The target is a RusA family crossover junction endodeoxyribonuclease from Bacteroidota: MLTETIYGVIPSKSNSYTVGRVNGHPCIVKSNEMKRYERSFIKQCTIYKNRNISTPFRLIVDVYYPDSTHDLDNSLKGLLDNLQYCGAISNDNLCVEIVARRHYDRYEPRVQFCIEELNEQKQLFY

The starting design is a 79-residue minibinder: SKEELIEFLDDAQLNLKKTYWTSVVLAYKDAEEKLRIGSGYSEKELAEARRIVELFKKFEKPYRKIDKIFEEMLDILEN

In silico complex, binder last:
């Protein structure tokens, strides 16, 4: 399995959305922090970008946070959203297992992950 | 175009971050590990490691200021 490294901190849930206006009405929109992370993710993702994995898969991930204030579960949702956005997976509802670990790294925050398609899917490539 | 300028600034900022993460931070981490272990390293090597740690501390603040300036320019162009 190939491991991808994406540098940066996935925004927390509270920092991913803000109140904006659409057609004069207040609504929830992506924050600049989240938009920026998404652009950075797409530029950094090279191994899995546009793989369009459309079979059930397992996600194996190590998340490195710069401090202890971050929640692992919030980061996993953000990772799956970005994987779908960059075309690595067709839909995040195909994720059947996540193996995740939390780490600390003050100066080099990042996520490292690999995607394992289920065993029956690997036989389709023979 | 405005979109082309945004893309250029995004690329420049990403390159700055990559340089920081993959070179400057790695040099700091290597130096910190030598100081933490201590044994097996000469006094010259430990002195060099202390110098690298001091230089990293001086680098971090300017780096974050430059990174913030990129964010501000991008915020202006995108809004």
């Amino acid at each position: 399995m190939l491991t991808e490294t994406i540098y940066g901190v996935i925004p927390s849930k509270s920092n991913s959305y803000t109140v904006g206006r659409v057609n004069g009405h207040p609504c929830i929109v992506k924050s600049n922090e989240m938009k920026r992370y998404e652009r950075s993710f797409i530029k950094q993702c090279t191994i899995y970008k546009n793989r369009n994995i459309s079979t059930p898969f397992r996600l194996i991930v190590d998340v490195y946070y710069p401090d202890s204030t971050h929640d692992l579960d919030n980061s996993l949702k953000g990772l799956l959203d970005n994987l779908q956005y960059c075309g690595a997976i067709s839909n995040d509802n195909l994720c059947v297992e996540i193996v995740a670990r939390r780490h600390y790294d003050r100066y080099e925050p990042r996520v490292q992950f690999c995607i394992e398609e289920l065993n029956e899917q690997k036989q389709l490539f023979y | 175009s405005k979109e082309e300028l945004i893309e250029f600034l995004d690329d420049a900022q990403l390159n700055l971050k990559k340089t920081y993460w993959t070179s400057v931070v790695l040099a700091y981490k290597d130096a910190e590990e030598k100081l933490r272990i201590g044994s097996g390293y000469s006094e010259k090597e430990l002195a060099e490691a202390r110098r690298i740690v001091e230089l990293f501390k001086k680098f971090e603040k300017p780096y974050r200021k430059i990174d913030k300036i990129f964010e501000e320019m991008l915020d202006i162009l995108e809004n």

The site on the target includes helical residues N32, K35, R36, R39, K43 and Q44, strand residues Y7 and R110, and loop residues D105, Y107 and E108. Every structure and outcome here comes from a model's calculations, and none is measured in an experiment. Each mutant is made from, and compared with, the best design so far.

Q: The model cannot place the starting design reliably, so its W21, in helix 1, and E78, in helix 2, have no defined partners. What does W21H+E78D do?

A: It is predicted to be advantageous, and both changes carry forward. H21 rests against target Y7 and E108 and hydrogen bonds to E108, while D78 forms a salt bridge with target R39. Either could help anchor the binder.

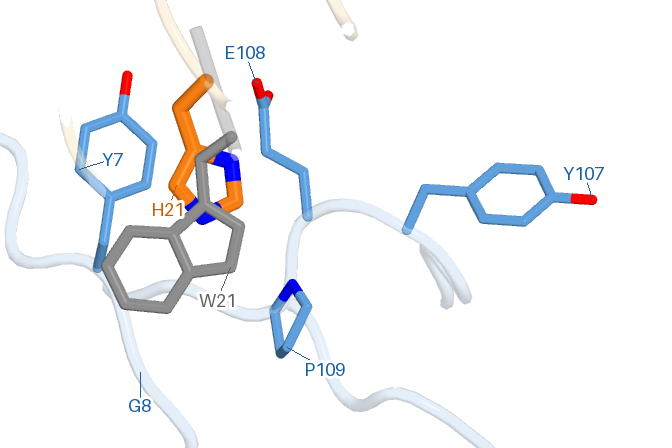
W21H near target Y7, Y107 and E108, with the old side chain gray, the new one orange and target residues blue. In every panel, a dashed line is a polar contact in that particular model; only those that persist from model to model count as bonds in the text.

Q: Binder L14, in helix 1, lies against target K43 and Q44, and binder D75, in helix 2, makes a salt bridge with target R36. How does L14N+D75Y fare?

A: It underperforms badly in silico and is discarded. The model no longer settles on a complex. Losing a nonpolar contact, a charge pair or both may be responsible.

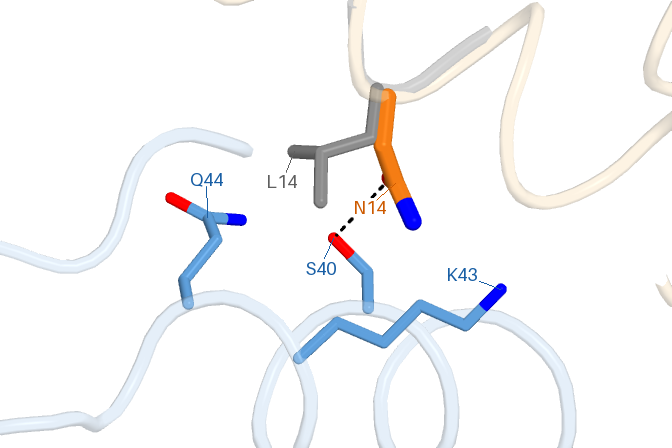
L14N beside target S40, K43 and Q44.

Q: Binder Y28, in helix 1, and E60, in helix 2, both touch target Y107. What comes of Y28L+E60D?

A: The pair is predicted to be neutral and is not kept. Both new residues still meet Y107, and D60 adds a salt bridge to target R106. Binder V25 gains contact with Y107 as F56 loses it, so gains and losses may cancel.

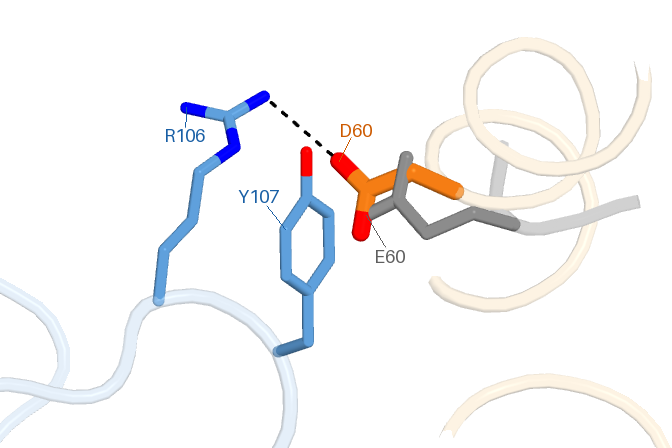
E60D beside target R106 and Y107.

Q: What about Y28F+E71D, where binder Y28 meets target Y107, and binder E71, in helix 2, lies along target R36 in a salt bridge?

A: This mutant is more likely to bind, by the model, and becomes the best design so far. F28 and D71 keep those contacts. Binder D75 and N79 now reach target N32, and D78 pairs with target K35. The shorter acid may seat the end of helix 2 better, though its effect is not separated from that of Y28F.

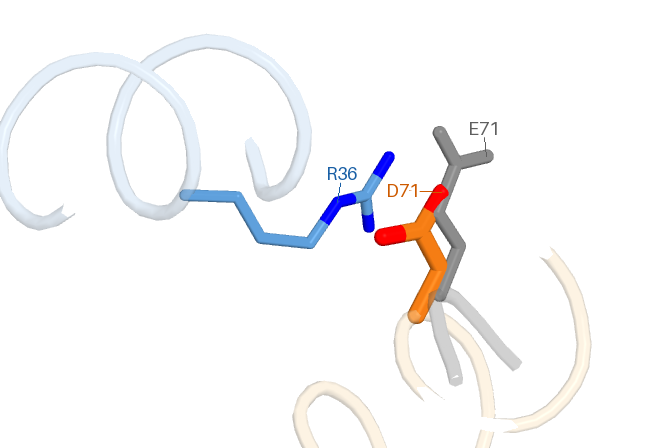
E71D with target R36.

Q: Binder R64, in helix 2, only grazes target R106, while D71 pairs with target R36. What is the effect of R64K+D71E?

A: It is predicted to be deleterious and is dropped. K64 puts its positive charge near that of R106. E71 still pairs with R36, but binder D78 loses its bridge to target K35, which fits the idea that the shorter acid positions the helix end better.

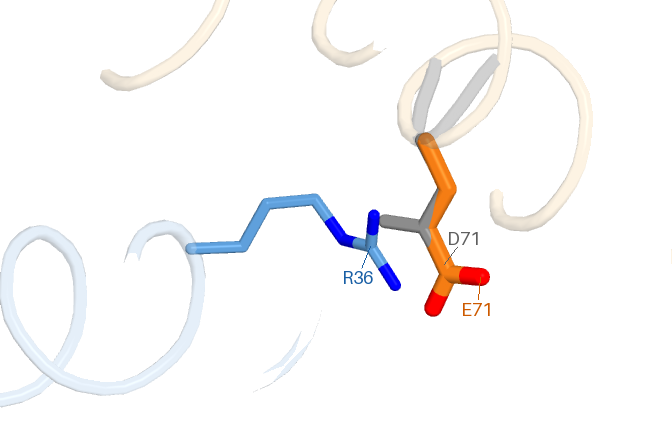
D71E with target R36.

Q: How does L14W+R64Y do, replacing the leucine against target K43 and Q44 and the arginine at the edge of target R106?

A: By the model, it is far less likely to bind, and it is set aside. No dependable arrangement emerges. Tryptophan may be too bulky for the leucine's place, although R64Y could also contribute.

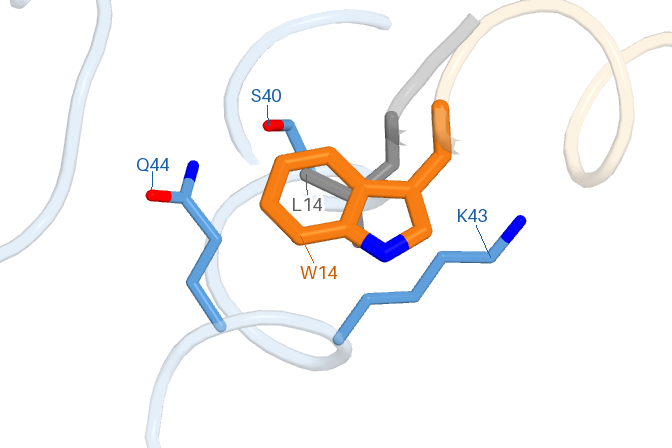
L14W near target S40, K43 and Q44.

Q: Binder L14 touches target K43 and Q44, and the binder's terminal N79 hydrogen bonds to target N32. What happens with L14I+N79S?

A: The changes are predicted to be severely damaging, and neither is kept. I14 touches target S40 and K43 but not Q44, and S79 has no lasting partner. New contacts from binder E7, K18 and R64 do not compensate. Isoleucine's different branching, the lost hydrogen bond or both may matter.

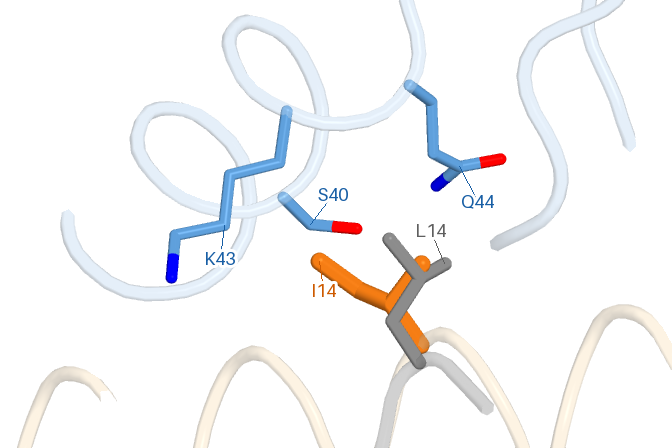
L14I near target S40, K43 and Q44.

Q: Binder D11, in helix 1, forms a salt bridge with target K43, as D71 does with target R36. Where does D11E+D71T lead?

A: It underperforms in silico, so both aspartates stay. E11 only brushes K43, and T71 touches R36 with no charge to pair with it. The hydrogen bond from binder H21 to target E108 and the bridge from D78 to target K35 also go. Poorer charge pairing is a plausible cause.

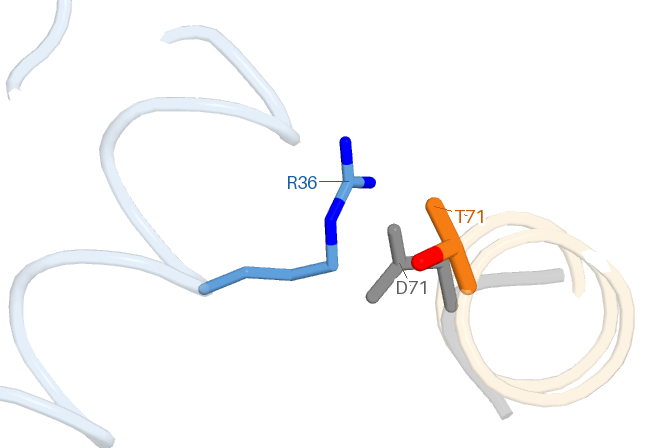
D71T with target R36.

Q: In helix 1, binder E7 makes a salt bridge with target K43, and V24 has no consistent target contact. What does E7D+V24A bring?

A: The pair is predicted to be beneficial and carries forward. D7 keeps the bridge, and A24 is likewise without a partner. The contacts do not explain the gain.

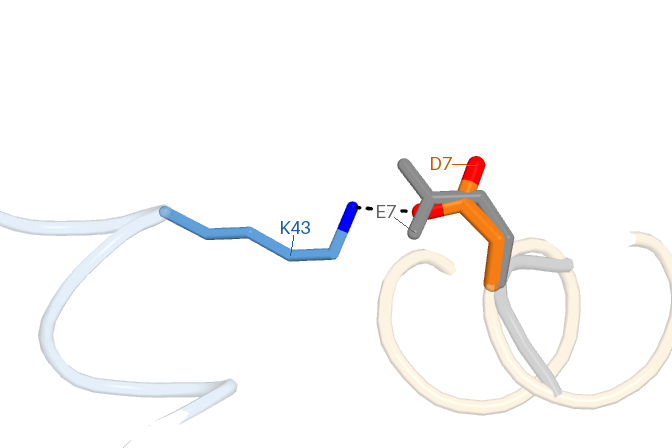
E7D with target K43.

Q: Binder D10, in helix 1, sits against target R39 and K43, bridging to R39, while F28 meets target Y107. What follows from D10Y+F28V?

A: The mutant is much less likely to bind, by the model, and is rejected. Its placement becomes uncertain. Removing an acid between positive side chains is probably costly, but valine may also be too short to reach Y107.

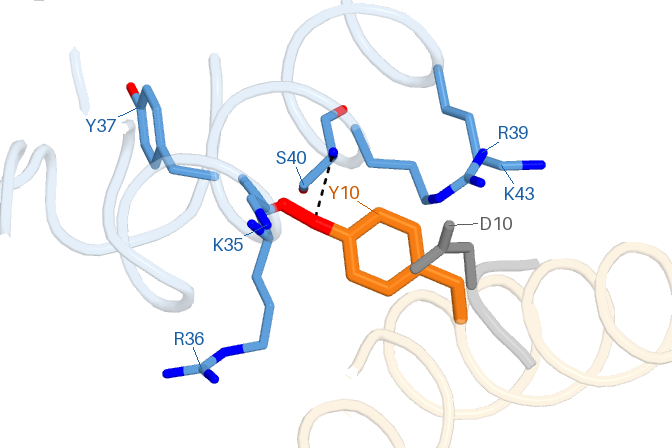
D10Y among target residues including R36, R39 and K43.

Q: With binder L14 against target K43 and Q44, and H21 touching target Y7 and hydrogen bonding to target E108, how does L14E+H21Y perform?

A: It is predicted to be strongly deleterious and is not adopted. The model finds no convincing complex. Glutamate may be a poor substitute for nonpolar packing even beside a lysine, and tyrosine may not fit where histidine does.

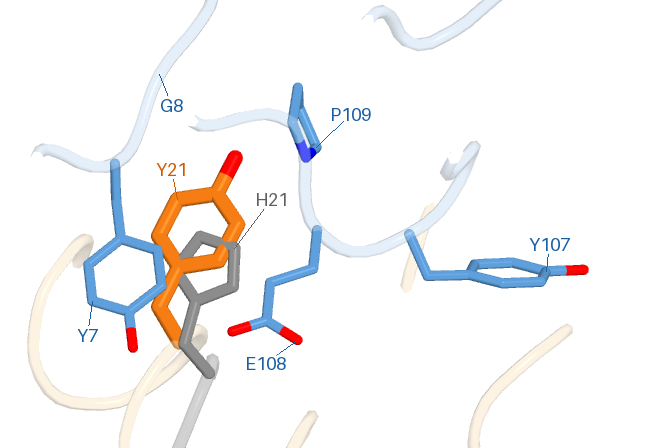
H21Y near target Y7, Y107 and E108.

Q: Binder Y20, in helix 1, hydrogen bonds to the backbone of target Y107, and L14 still meets target K43 and Q44. What of L14N+Y20F?

A: It underperforms by a wide margin in silico and is left behind. The binder has no well-defined position. Phenylalanine lacks the bonding hydroxyl, yet the common thread is L14: every mutant replacing it falls sharply, though always alongside another change.

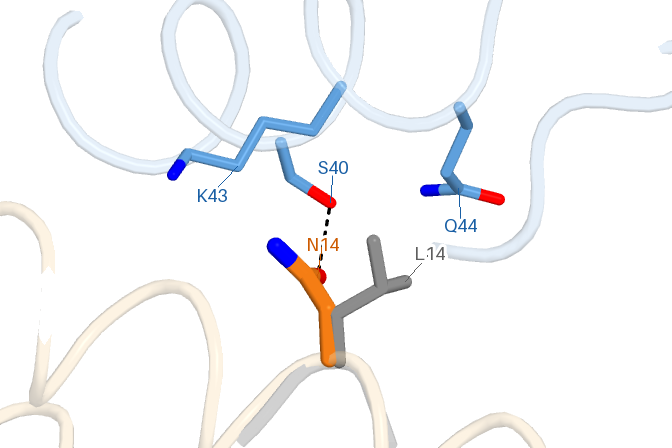
L14N with target S40, K43 and Q44.

Q: Neither binder S23, in helix 1, nor binder S39, in a loop, is in regular contact with the target. What does S23P+S39G do?

A: It outperforms the best design so far in silico and takes its place. Neither new residue engages the target, but helix 1 contacts shift. Binder K17 and K18 meet target Y7, and K17 bridges to target E108. Meanwhile L14 leaves target K43, H21 leaves Y7, and Y20 loses its hydrogen bond. Proline may bend the helix, or glycine may relax the loop.

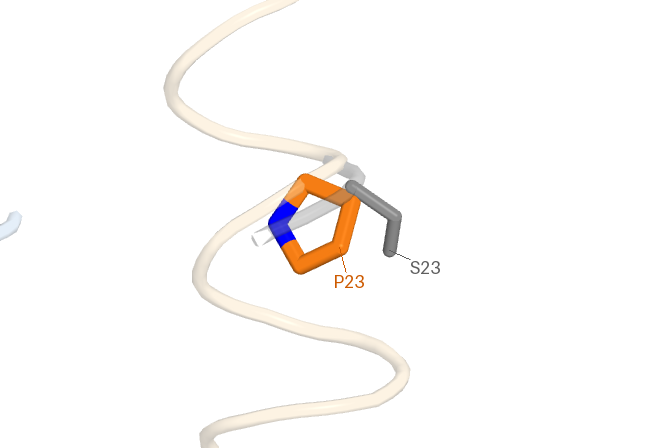
S23P, with no target residue close enough to be drawn.

Q: Binder F56 and E60, both in helix 2, lie against target Y107. How does F56L+E60R turn out?

A: It is predicted to be damaging and is discarded. Both new residues still touch Y107, but binder R64 and D78 lose backbone hydrogen bonds with target Y107 and K35, respectively. Added positive charge near target R106 may be unfavorable.

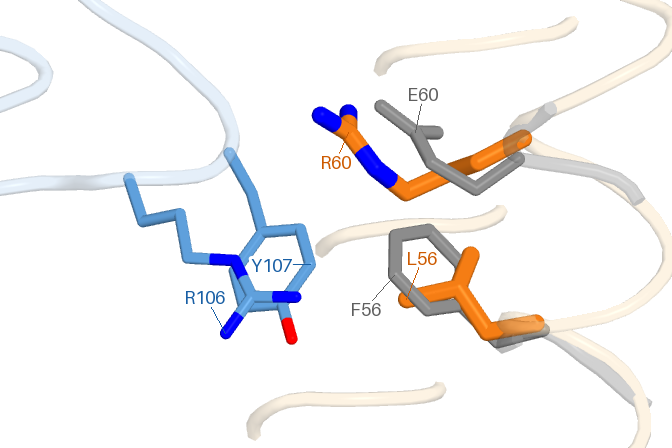
E60R and F56L near target R106 and Y107.

Q: Binder T22, in helix 1, touches target Y7 and hydrogen bonds to target E108, while D75 touches target N32 and bridges to target R36. What results from T22V+D75K?

A: Binding is far less likely, by the model, and neither change stays. V22 keeps the packing but has no hydroxyl for the hydrogen bond. K75 loses hold of the target, plausibly repelled by R36, and neighboring binder D71 and D78 also give up contacts.

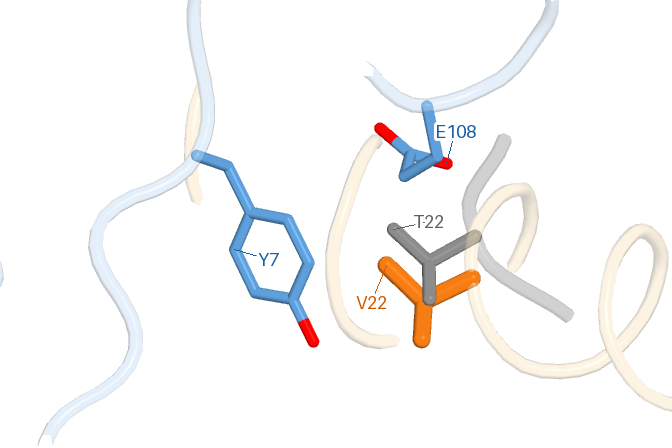
T22V beside target Y7 and E108.

Q: And F56M+D75Q, which alters the ring against target Y107 and the acid at target N32 and R36?

A: This is predicted to be highly damaging and is dropped. M56 still meets Y107, but Q75 finds no stable partner, and binder D78 loses its bonds to target K35. The result suggests that removing the charge at position 75 is costly even without reversing it.

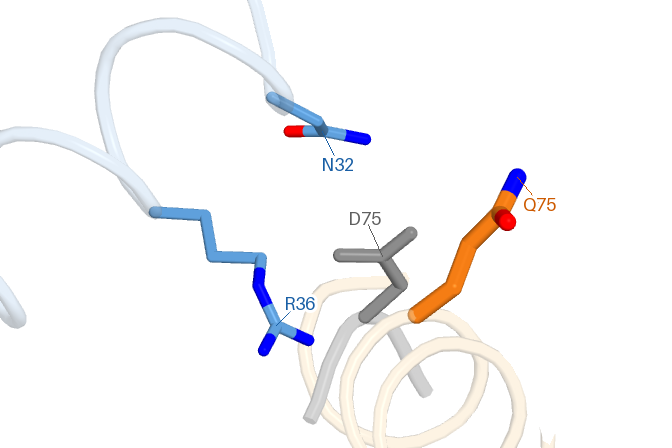
D75Q beside target N32 and R36.

Q: What does F56H+E60L do to the helix 2 pair resting on target Y107?

A: It is predicted to be tolerated, with no clear gain, so it is not kept. H56 only skims Y107, L60 stays against it, and binder R64 moves its hydrogen bond to the backbone of target R106. Neither the phenylalanine nor the acid appears essential.

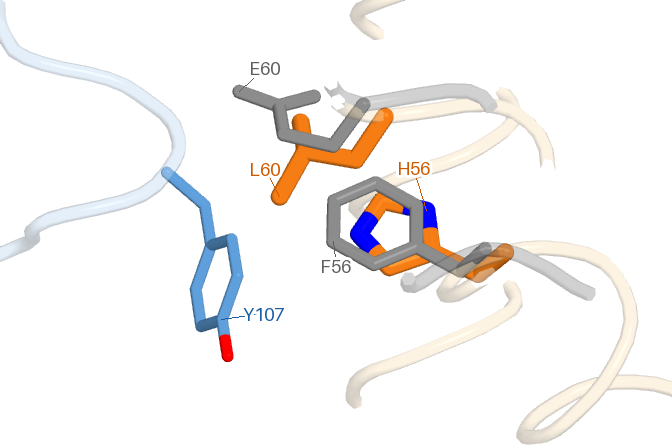
E60L and F56H around target Y107.

The overall best design carries E7D+W21H+S23P+A24 from V24A, along with Y28F+S39G+E71D+E78D. It far outperforms the start in silico and has a confidently predicted interface: SKEELIDFLDDAQLNLKKTYHTPAVLAFKDAEEKLRIGGGYSEKELAEARRIVELFKKFEKPYRKIDKIFDEMLDILDN

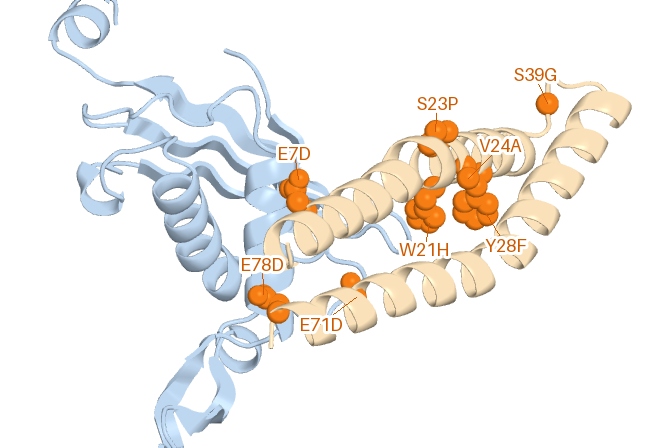
The final complex, with the target pale blue, the binder pale orange and side chains that differ from the start as orange spheres.

The predictions favor a binder that faces the target's positive helical surface with acids: D7 and D11 at target K43, D10 at R39, D71 and D75 at R36, and D78 at K35 and R39. Mutants with aspartate at binder positions 7, 11, 71 and 78 do better than those with glutamate, though no comparison isolates that difference. Beside these acids, the model favors leucine at 14 against target Q44, and perhaps asparagine at 79 to hydrogen bond with target N32.

Around target Y7 and E108, the favored binder offers side chains that combine packing with polar bonds, as K17 and T22 do. Target Y107 is surrounded by binder H21, V25, F28, F56 and E60, with some latitude at 28, 56 and 60. Binder P23 and G39 are favored as a pair, apparently acting indirectly. Since all changes come in pairs, the cautions are inferences: avoid replacing binder L14, removing the acids at 10, 71 or 75, putting a larger aromatic ring at 21, or adding positive charge near target R36 or R106.